# Mutating a nanobody against PTS sugar transporter subunit IIA

The starting design is a nanobody modelled with its CDR2 and CDR3 loops against PTS sugar transporter subunit IIA from Tetragenococcus halophilus.

Starting design: EVQLVESGGGLVQTGGSLRLSCTASGSISSFVSMGWYRQVPGTQYELVAGILIGGSTRYEDSVKGRFTISRDNAKNTLYLQMNSLKPEDTGMYYCAGFDIDAEAFSWGQGTQVTVSS

Target: MFKSITRKELNDNKTKNTTIPLYPLAKGKLKDIEEVDDSVYSNKTLGDGFAVTPFEGNVYSPVDGKIVSLFPTKHAIGIQDENKIEYLIHIGIDTIDLNGHGFHNTVKLNQNVKAGDLLTEIDLNYILTKKKTTDILFITLSPNLIESLDLIDDKKVGLNELIGKIILK

Modelled complex:
Amino acid sequence: MFKSITRKELNDNKTKNTTIPLYPLAKGKLKDIEEVDDSVYSNKTLGDGFAVTPFEGNVYSPVDGKIVSLFPTKHAIGIQDENKIEYLIHIGIDTIDLNGHGFHNTVKLNQNVKAGDLLTEIDLNYILTKKKTTDILFITLSPNLIESLDLIDDKKVGLNELIGKIILK
Amino acid sequence: EVQLVESGGGLVQTGGSLRLSCTASGSISSFVSMGWYRQVPGTQYELVAGILIGGSTRYEDSVKGRFTISRDNAKNTLYLQMNSLKPEDTGMYYCAGFDIDAEAFSWGQGTQVTVSS
Repeated sequence: MFKSITRKELNDNKTKNTTIPLYPLAKGKLKDIEEVDDSVYSNKTLGDGFAVTPFEGNVYSPVDGKIVSLFPTKHAIGIQDENKIEYLIHIGIDTIDLNGHGFHNTVKLNQNVKAGDLLTEIDLNYILTKKKTTDILFITLSPNLIESLDLIDDKKVGLNELIGKIILK
Repeated sequence: EVQLVESGGGLVQTGGSLRLSCTASGSISSFVSMGWYRQVPGTQYELVAGILIGGSTRYEDSVKGRFTISRDNAKNTLYLQMNSLKPEDTGMYYCAGFDIDAEAFSWGQGTQVTVSS
């Protein structure tokens, strides 16, 4: 179960476990994963996570890591960090049907990225005209390694600000 | 829906080796997780070894150092190399994975591994 925390609490380093800071996927409205309108994601079938309903089409990495997967249809990107935590960034729901149209990756396989680096540019209007949602999902694929994923309670997020943290087991 | 078919099981002596293969009817590139599960009759399924889309692996404690999972997306195949086999490794082994694009698990029909003492 997610715990809401304030920005001041987020910056407080009280835990002794390894902590991974989380940064925004995009400018937009931050959502708990339970709020996503697809039960595979909202029931945490793949693991814990969050989503952003974007105001703009630029998508950024929430974490430092390496690009380990780029889907041919460009709607999903996999990242692995130094702790061997794997993350999936999935843009929209059922957006594989768009066959790469509306997605413009700016990264390549095996590229190192830092939190805040641009990963892809998406055409929000195109996606919406095809009647797909635009929620951008960030999923941790390593649930056995994660103690908690904590998000801020302020749901309108910009860029270059902490929005949460992952605490490792 | 992608179908998974296991092969490579059989009868082997304690200390021996087997290599299990799991061949998919289509691409496994969108499988964000895959794994080998085993069932001893009268028990629950248990994860023996797992591999994530980016290559991260995990193993049940009793098989660490003896079993190695790998995947070859070009051949649409998942492998389990099983070394130093013990009688307690006996069971039906299933290949399974979650295809994020289909939003579904796929399970094979299983392959029997029998380790004689």

Numbering is sequential along each chain, not by antibody convention. In the binder's CDR2, the backbones of G54, G55 and S56 hydrogen-bond to target E86, while I53 rests on target S69 and F71. In CDR3, F98 and I100 cover a hydrophobic patch that includes target V40, L46, F71 and L88.

Nothing was measured in a lab: all structures and effects are computed. Each round mutates the template, the best binder design so far.

## Round 1: V32T

Binder V32, in CDR1, grazes target L46, F71, L88 and L141. Is the binder predicted to bind better with V32T?

Result: No, far worse, with no reliable placement on the target. Threonine is about valine's size, so its hydroxyl is probably unwelcome among these nonpolar neighbours.

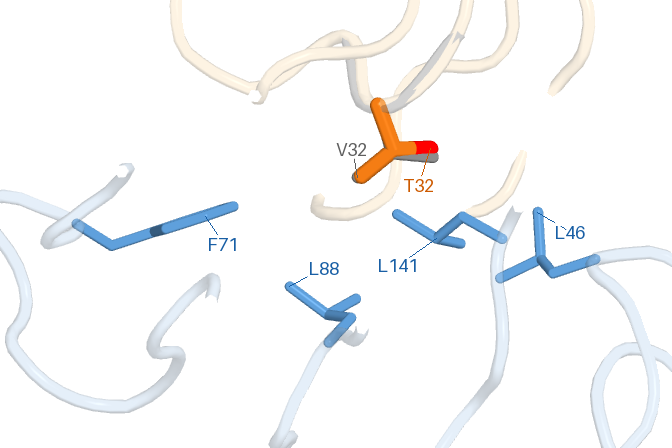
V32T overlaid on the template's pose, with the old side chain gray, the new one orange, and target L46, F71, L88 and L141 blue. Here and below, any dashes link polar atoms that lie close in one sampled model; only those that persist from model to model count as bonds in the text.

## Round 2: S56K/F98E

Binder S56 hydrogen-bonds to target Q80, E86 and the K84 backbone; binder F98 lies against target V40 and L46. Is S56K/F98E harmful or helpful?

Result: Very harmful, in the prediction, and the pose becomes uncertain. Burying glutamate on a hydrophobic patch may be costly, but either mutation could be responsible.

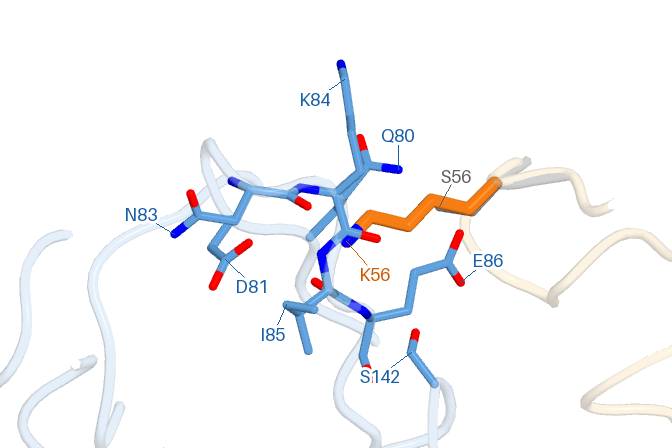
S56K overlaid on the template's pose, near target Q80, K84 and E86.

## Round 3: V32I

Binder V32 sits loosely beside target L46, F71, L88 and L141. True or false: with V32I, predicted binding falls below the template's.

Result: True, it is expected to bind less well, and no clear pose emerges. Despite the loose contact, there may be no room for an extra carbon.

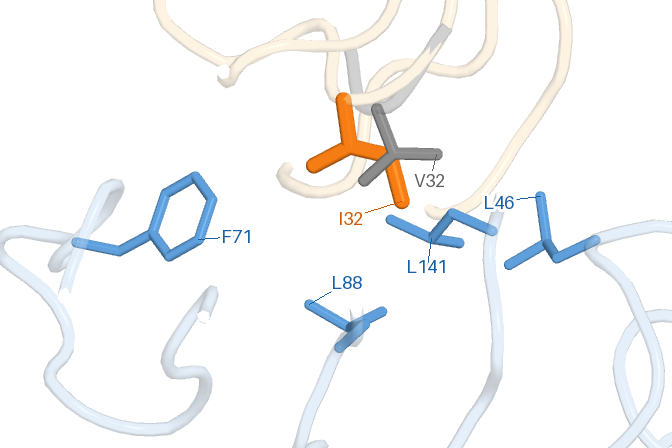
V32I beside target L46, F71, L88 and L141.

## Round 4: E103L

Binder E103, in CDR3, touches target V40 and lies near the like charges of target D38 and D94. Does E103L improve predicted binding?

Result: No, it is worse, and the placement is unsure. Removing repulsion ought to help, so the contacts do not explain this.

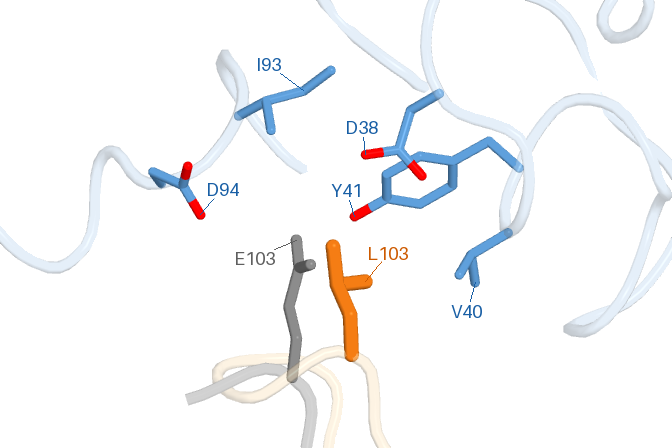
E103L near target D38, V40 and D94.

## Round 5: S56D

The hydroxyl of binder S56 belongs to a hydrogen-bond network with target Q80, K84 and E86. Is S56D harmful or helpful?

Result: Very harmful to predicted binding, leaving no dependable pose. Aspartate probably repels target E86 and cannot donate a hydrogen bond as serine does.

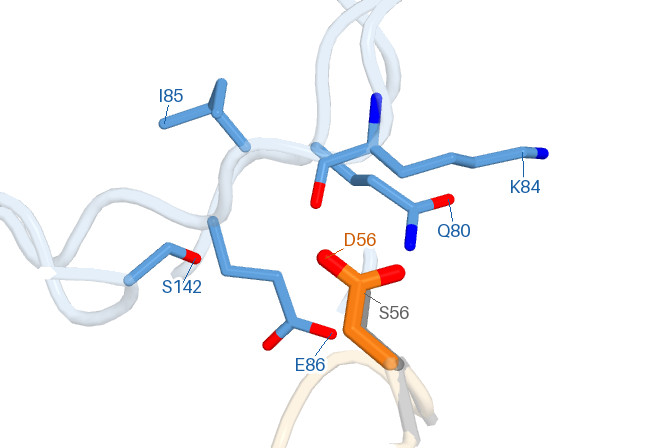
S56D overlaid on the template's pose, near target Q80, K84 and E86.

## Round 6: S56Q/I100M

Binder S56 bonds to target Q80 and E86, while binder I100 nestles among target Y41, L46, F71 and L88. True or false: S56Q/I100M weakens predicted binding.

Result: True, and the new contacts are unresolved. Both replacements are longer and more flexible, which may spoil the fit, though their effects cannot be separated.

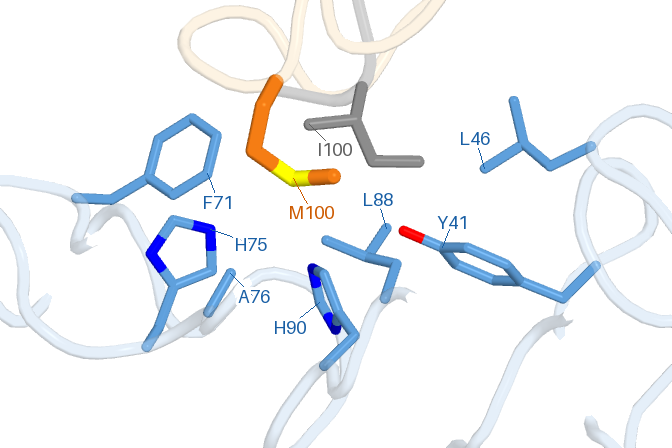
I100M among target Y41, L46, F71 and L88.

## Round 7: L52R

Binder L52, in CDR2, leans on target E86 and L141. Is the binder expected to bind better with L52R?

Result: No, far worse, and it finds no convincing position. Arginine could in principle pair with target E86, but leucine's compact hydrophobic fit seems to matter more.

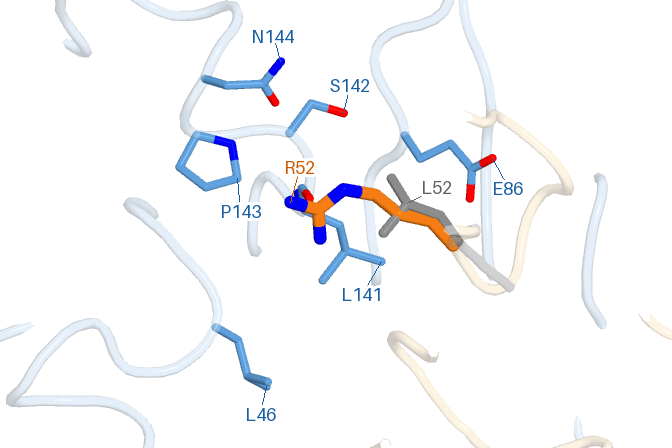
L52R overlaid on the template's pose, near target E86 and L141.

## Round 8: G54I

Binder G54 hydrogen-bonds through its backbone to target E86. Is G54I harmful or helpful?

Result: Very harmful, as computed, with the pose left in doubt. A branched side chain probably crowds the target or distorts a turn that glycine allows.

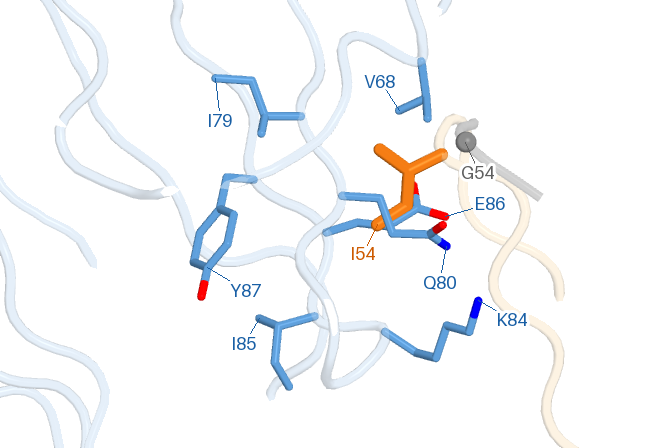
G54I overlaid on the template's pose, near target V68, Q80 and E86.

## Round 9: S56I/R58F

In CDR2, binder S56 hydrogen-bonds to target Q80, K84 and E86, and binder R58 to target N144. True or false: with S56I/R58F, the binder is no longer predicted to bind as well.

Result: False; predicted binding is about the same, and the template stays. Binder I56 packs against target Q80, K84 and E86 and keeps its backbone bond to E86, while binder F58 rests on target N144. Elsewhere, binder I100 trades target L46 for H90, and binder E103 leaves target V40 for a bond to the D94 backbone. Packing may replace the lost hydrogen bonds, or one mutation may offset the other.

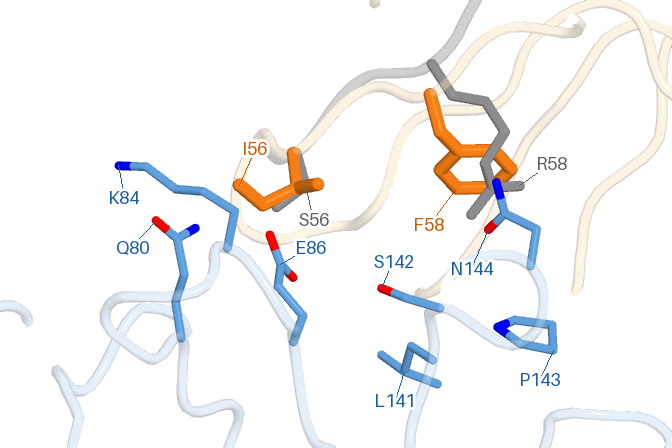
S56I/R58F with target Q80, K84, E86 and N144.

## Round 10: L52F/F98H

Binder L52 contacts target E86 and L141; binder F98 covers target V40 and L46. Does L52F/F98H improve predicted binding?

Result: No, it is far worse, without a trustworthy pose. Phenylalanine may be too bulky, histidine too polar, or both.

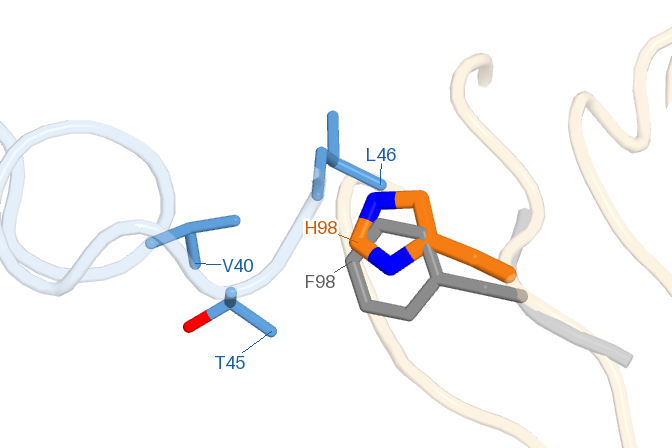
F98H beside target V40, T45 and L46.

## Round 11: I100L

Binder I100 touches target Y41, L46, F71 and L88. Is I100L harmful or helpful?

Result: Helpful, by prediction, and it joins the template. Binder L100 keeps target F71 and L88 and gives up Y41 and L46 for H90, while binder E103 loses touch with target V40. Moving the branch point outward probably suits the surface formed by target strand residues L88 and H90.

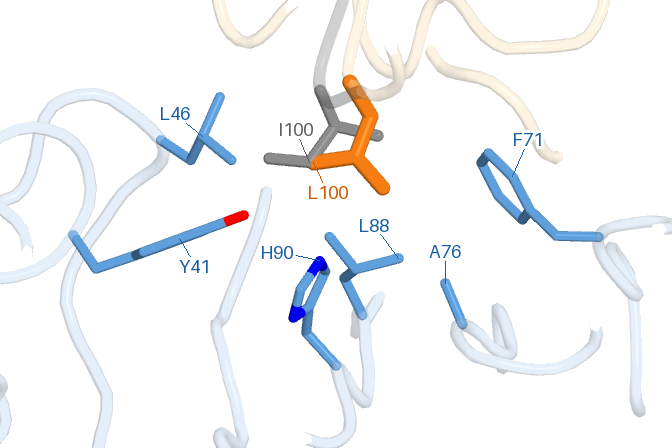
I100L among target Y41, L46, F71, L88 and H90.

## Round 12: L52Y

Binder L52 still sits against target E86 and L141. True or false: L52Y lowers predicted binding.

Result: True, by a large margin, and the binder's position is unclear. An aromatic ring is probably too big for this site.

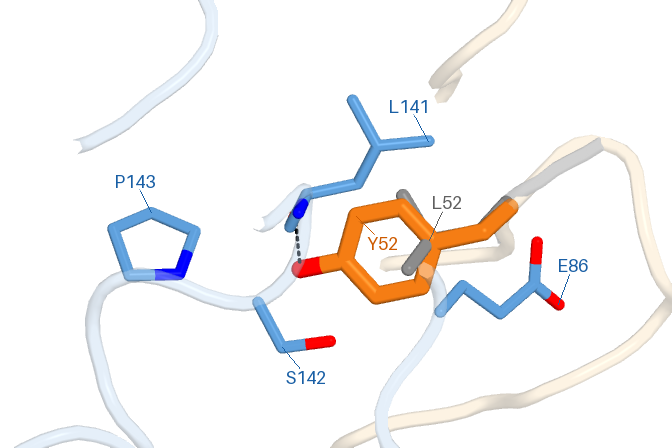
L52Y near target E86, L141 and S142.

## Round 13: L52V

Valine is one carbon smaller than binder L52, which reaches target E86 and L141. Is the binder predicted to bind better with L52V?

Result: No, far worse, with no settled pose. Valine may fall short of the target. Since larger residues also fare badly, the site seems to need leucine's particular shape.

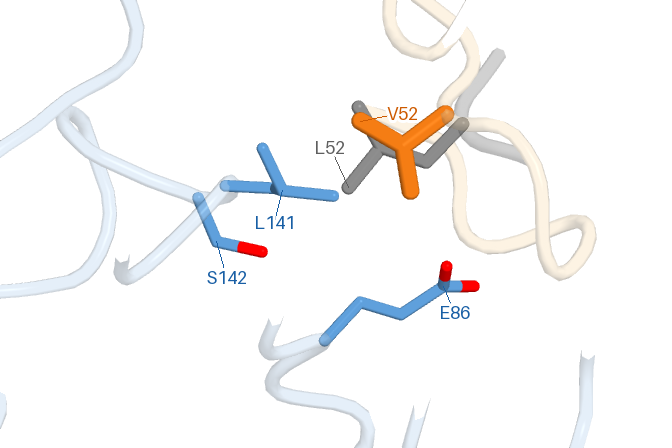
L52V near target E86, L141 and S142.

## Round 14: R58F

In the current template, binder R58 touches target N144 without a hydrogen bond. Is R58F harmful or helpful?

Result: Helpful to predicted binding, so the template now carries R58F/I100L. Binder F58 meets the same N144, perhaps offering a flatter, more rigid surface. This hints that S56I was a cost in round 9, although that template differed.

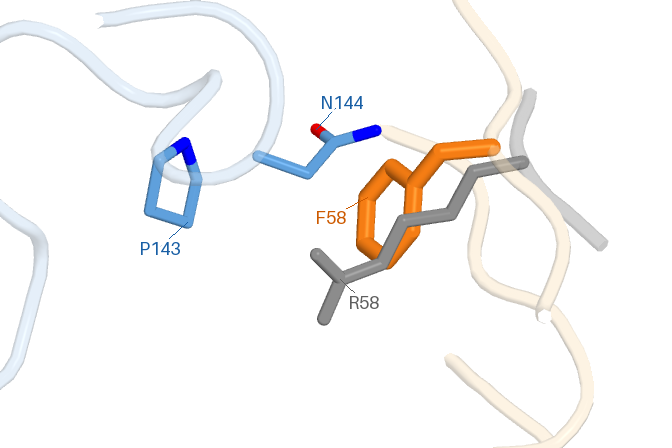
R58F beside target P143 and N144.

## Round 15: F98L/L100Y

Binder F98 covers target V40 and L46, and binder L100 meets target F71, L88 and H90. True or false: with F98L/L100Y, predicted binding falls below the template's.

Result: True, far below, and the contacts cannot be assigned. Aromatic and aliphatic side chains apparently cannot trade places here, though either mutation alone might cause the drop.

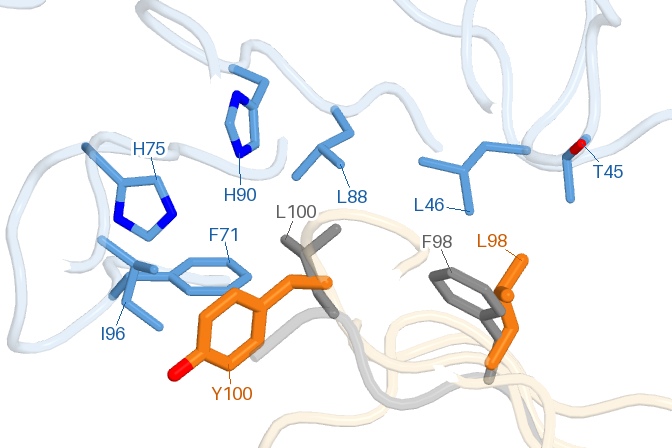
F98L/L100Y with target L46, F71, L88 and H90.

## Round 16: S33R/F105Y

Binder S33, in CDR1, has no lasting target contact; binder F105, in CDR3, touches target T45. Does S33R/F105Y improve predicted binding?

Result: Yes, and both mutations enter the template. Binder R33 hydrogen-bonds to the backbones of target L46 and L141 and lies along L46. Binder Y105 stays on target T45, and binder E103 gains contact with target Y41. Arginine plausibly bridges two target loops through their carbonyls, but this round does not isolate it.

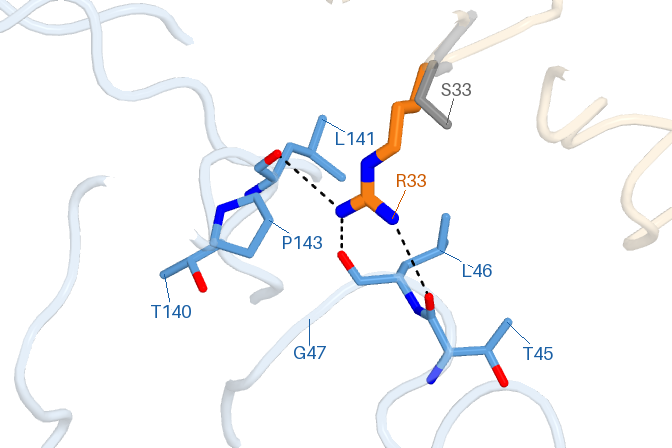
S33R near target L46, G47 and L141.

## Round 17: F98D

Binder F98 now spans target V40, T45 and L46. Is F98D harmful or helpful?

Result: Very harmful, as modelled, and no credible pose remains. A short, charged side chain probably cannot replace the ring on this largely nonpolar surface.

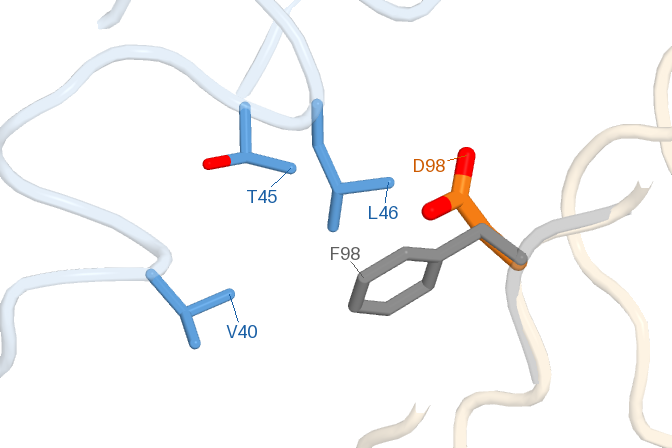
F98D overlaid on the template's pose, near target V40, T45 and L46.

## Round 18: R33Y

Binder R33 bonds to the backbones of target L46 and L141. True or false: R33Y weakens predicted binding.

Result: True, greatly. Binder Y33 makes no stable contact, and binder E103 no longer packs against target Y41. With binder Y105 still present, this suggests that arginine's reach and hydrogen-bond donors matter in their own right.

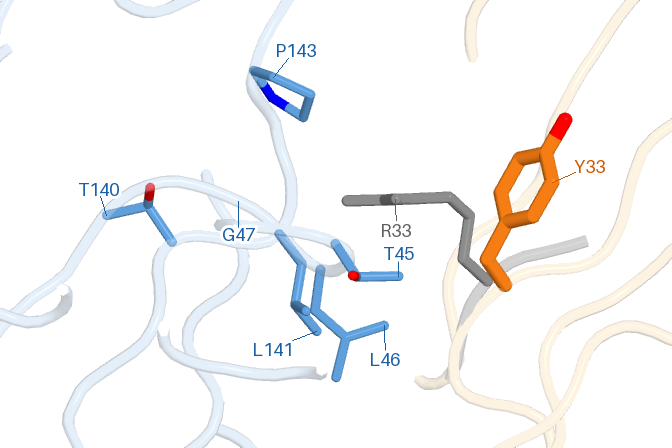
R33Y near target L46, G47 and L141.

## The design with S33R/R58F/I100L/F105Y

The best design overall has a confidently modelled interface and is predicted to bind far better than the start.

Final design: EVQLVESGGGLVQTGGSLRLSCTASGSISSFVRMGWYRQVPGTQYELVAGILIGGSTFYEDSVKGRFTISRDNAKNTLYLQMNSLKPEDTGMYYCAGFDLDAEAYSWGQGTQVTVSS

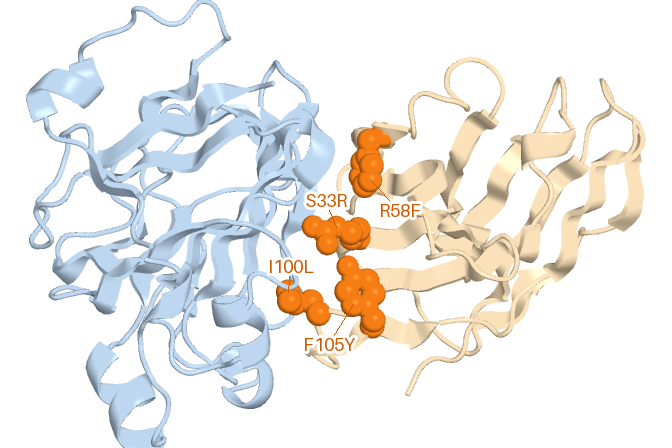
The final complex, with the target pale blue, the binder pale orange and the S33R/R58F/I100L/F105Y side chains as orange spheres.

## What this target wants from a binder

The predictions favor closely fitted hydrophobic side chains on the binder: V32 against target L46 and F71, L52 against target E86 and L141, F98 over target V40, T45 and L46, and L100 against target F71, L88 and H90.

Around these, they favor a binder G54, G55 and S56 turn whose backbone holds target E86, arginine at binder position 33 to reach the target backbone, and phenylalanine at 58 against target N144. Tyrosine is accepted at binder position 105, though its own contribution is unknown.

They disfavor binder mutations that put charge at 52 or 98, an acid at 56, bulk at 54 or leucine at 103. Even conservative changes at 32 and 52 lower predicted binding, so shape appears to matter as much as hydrophobicity.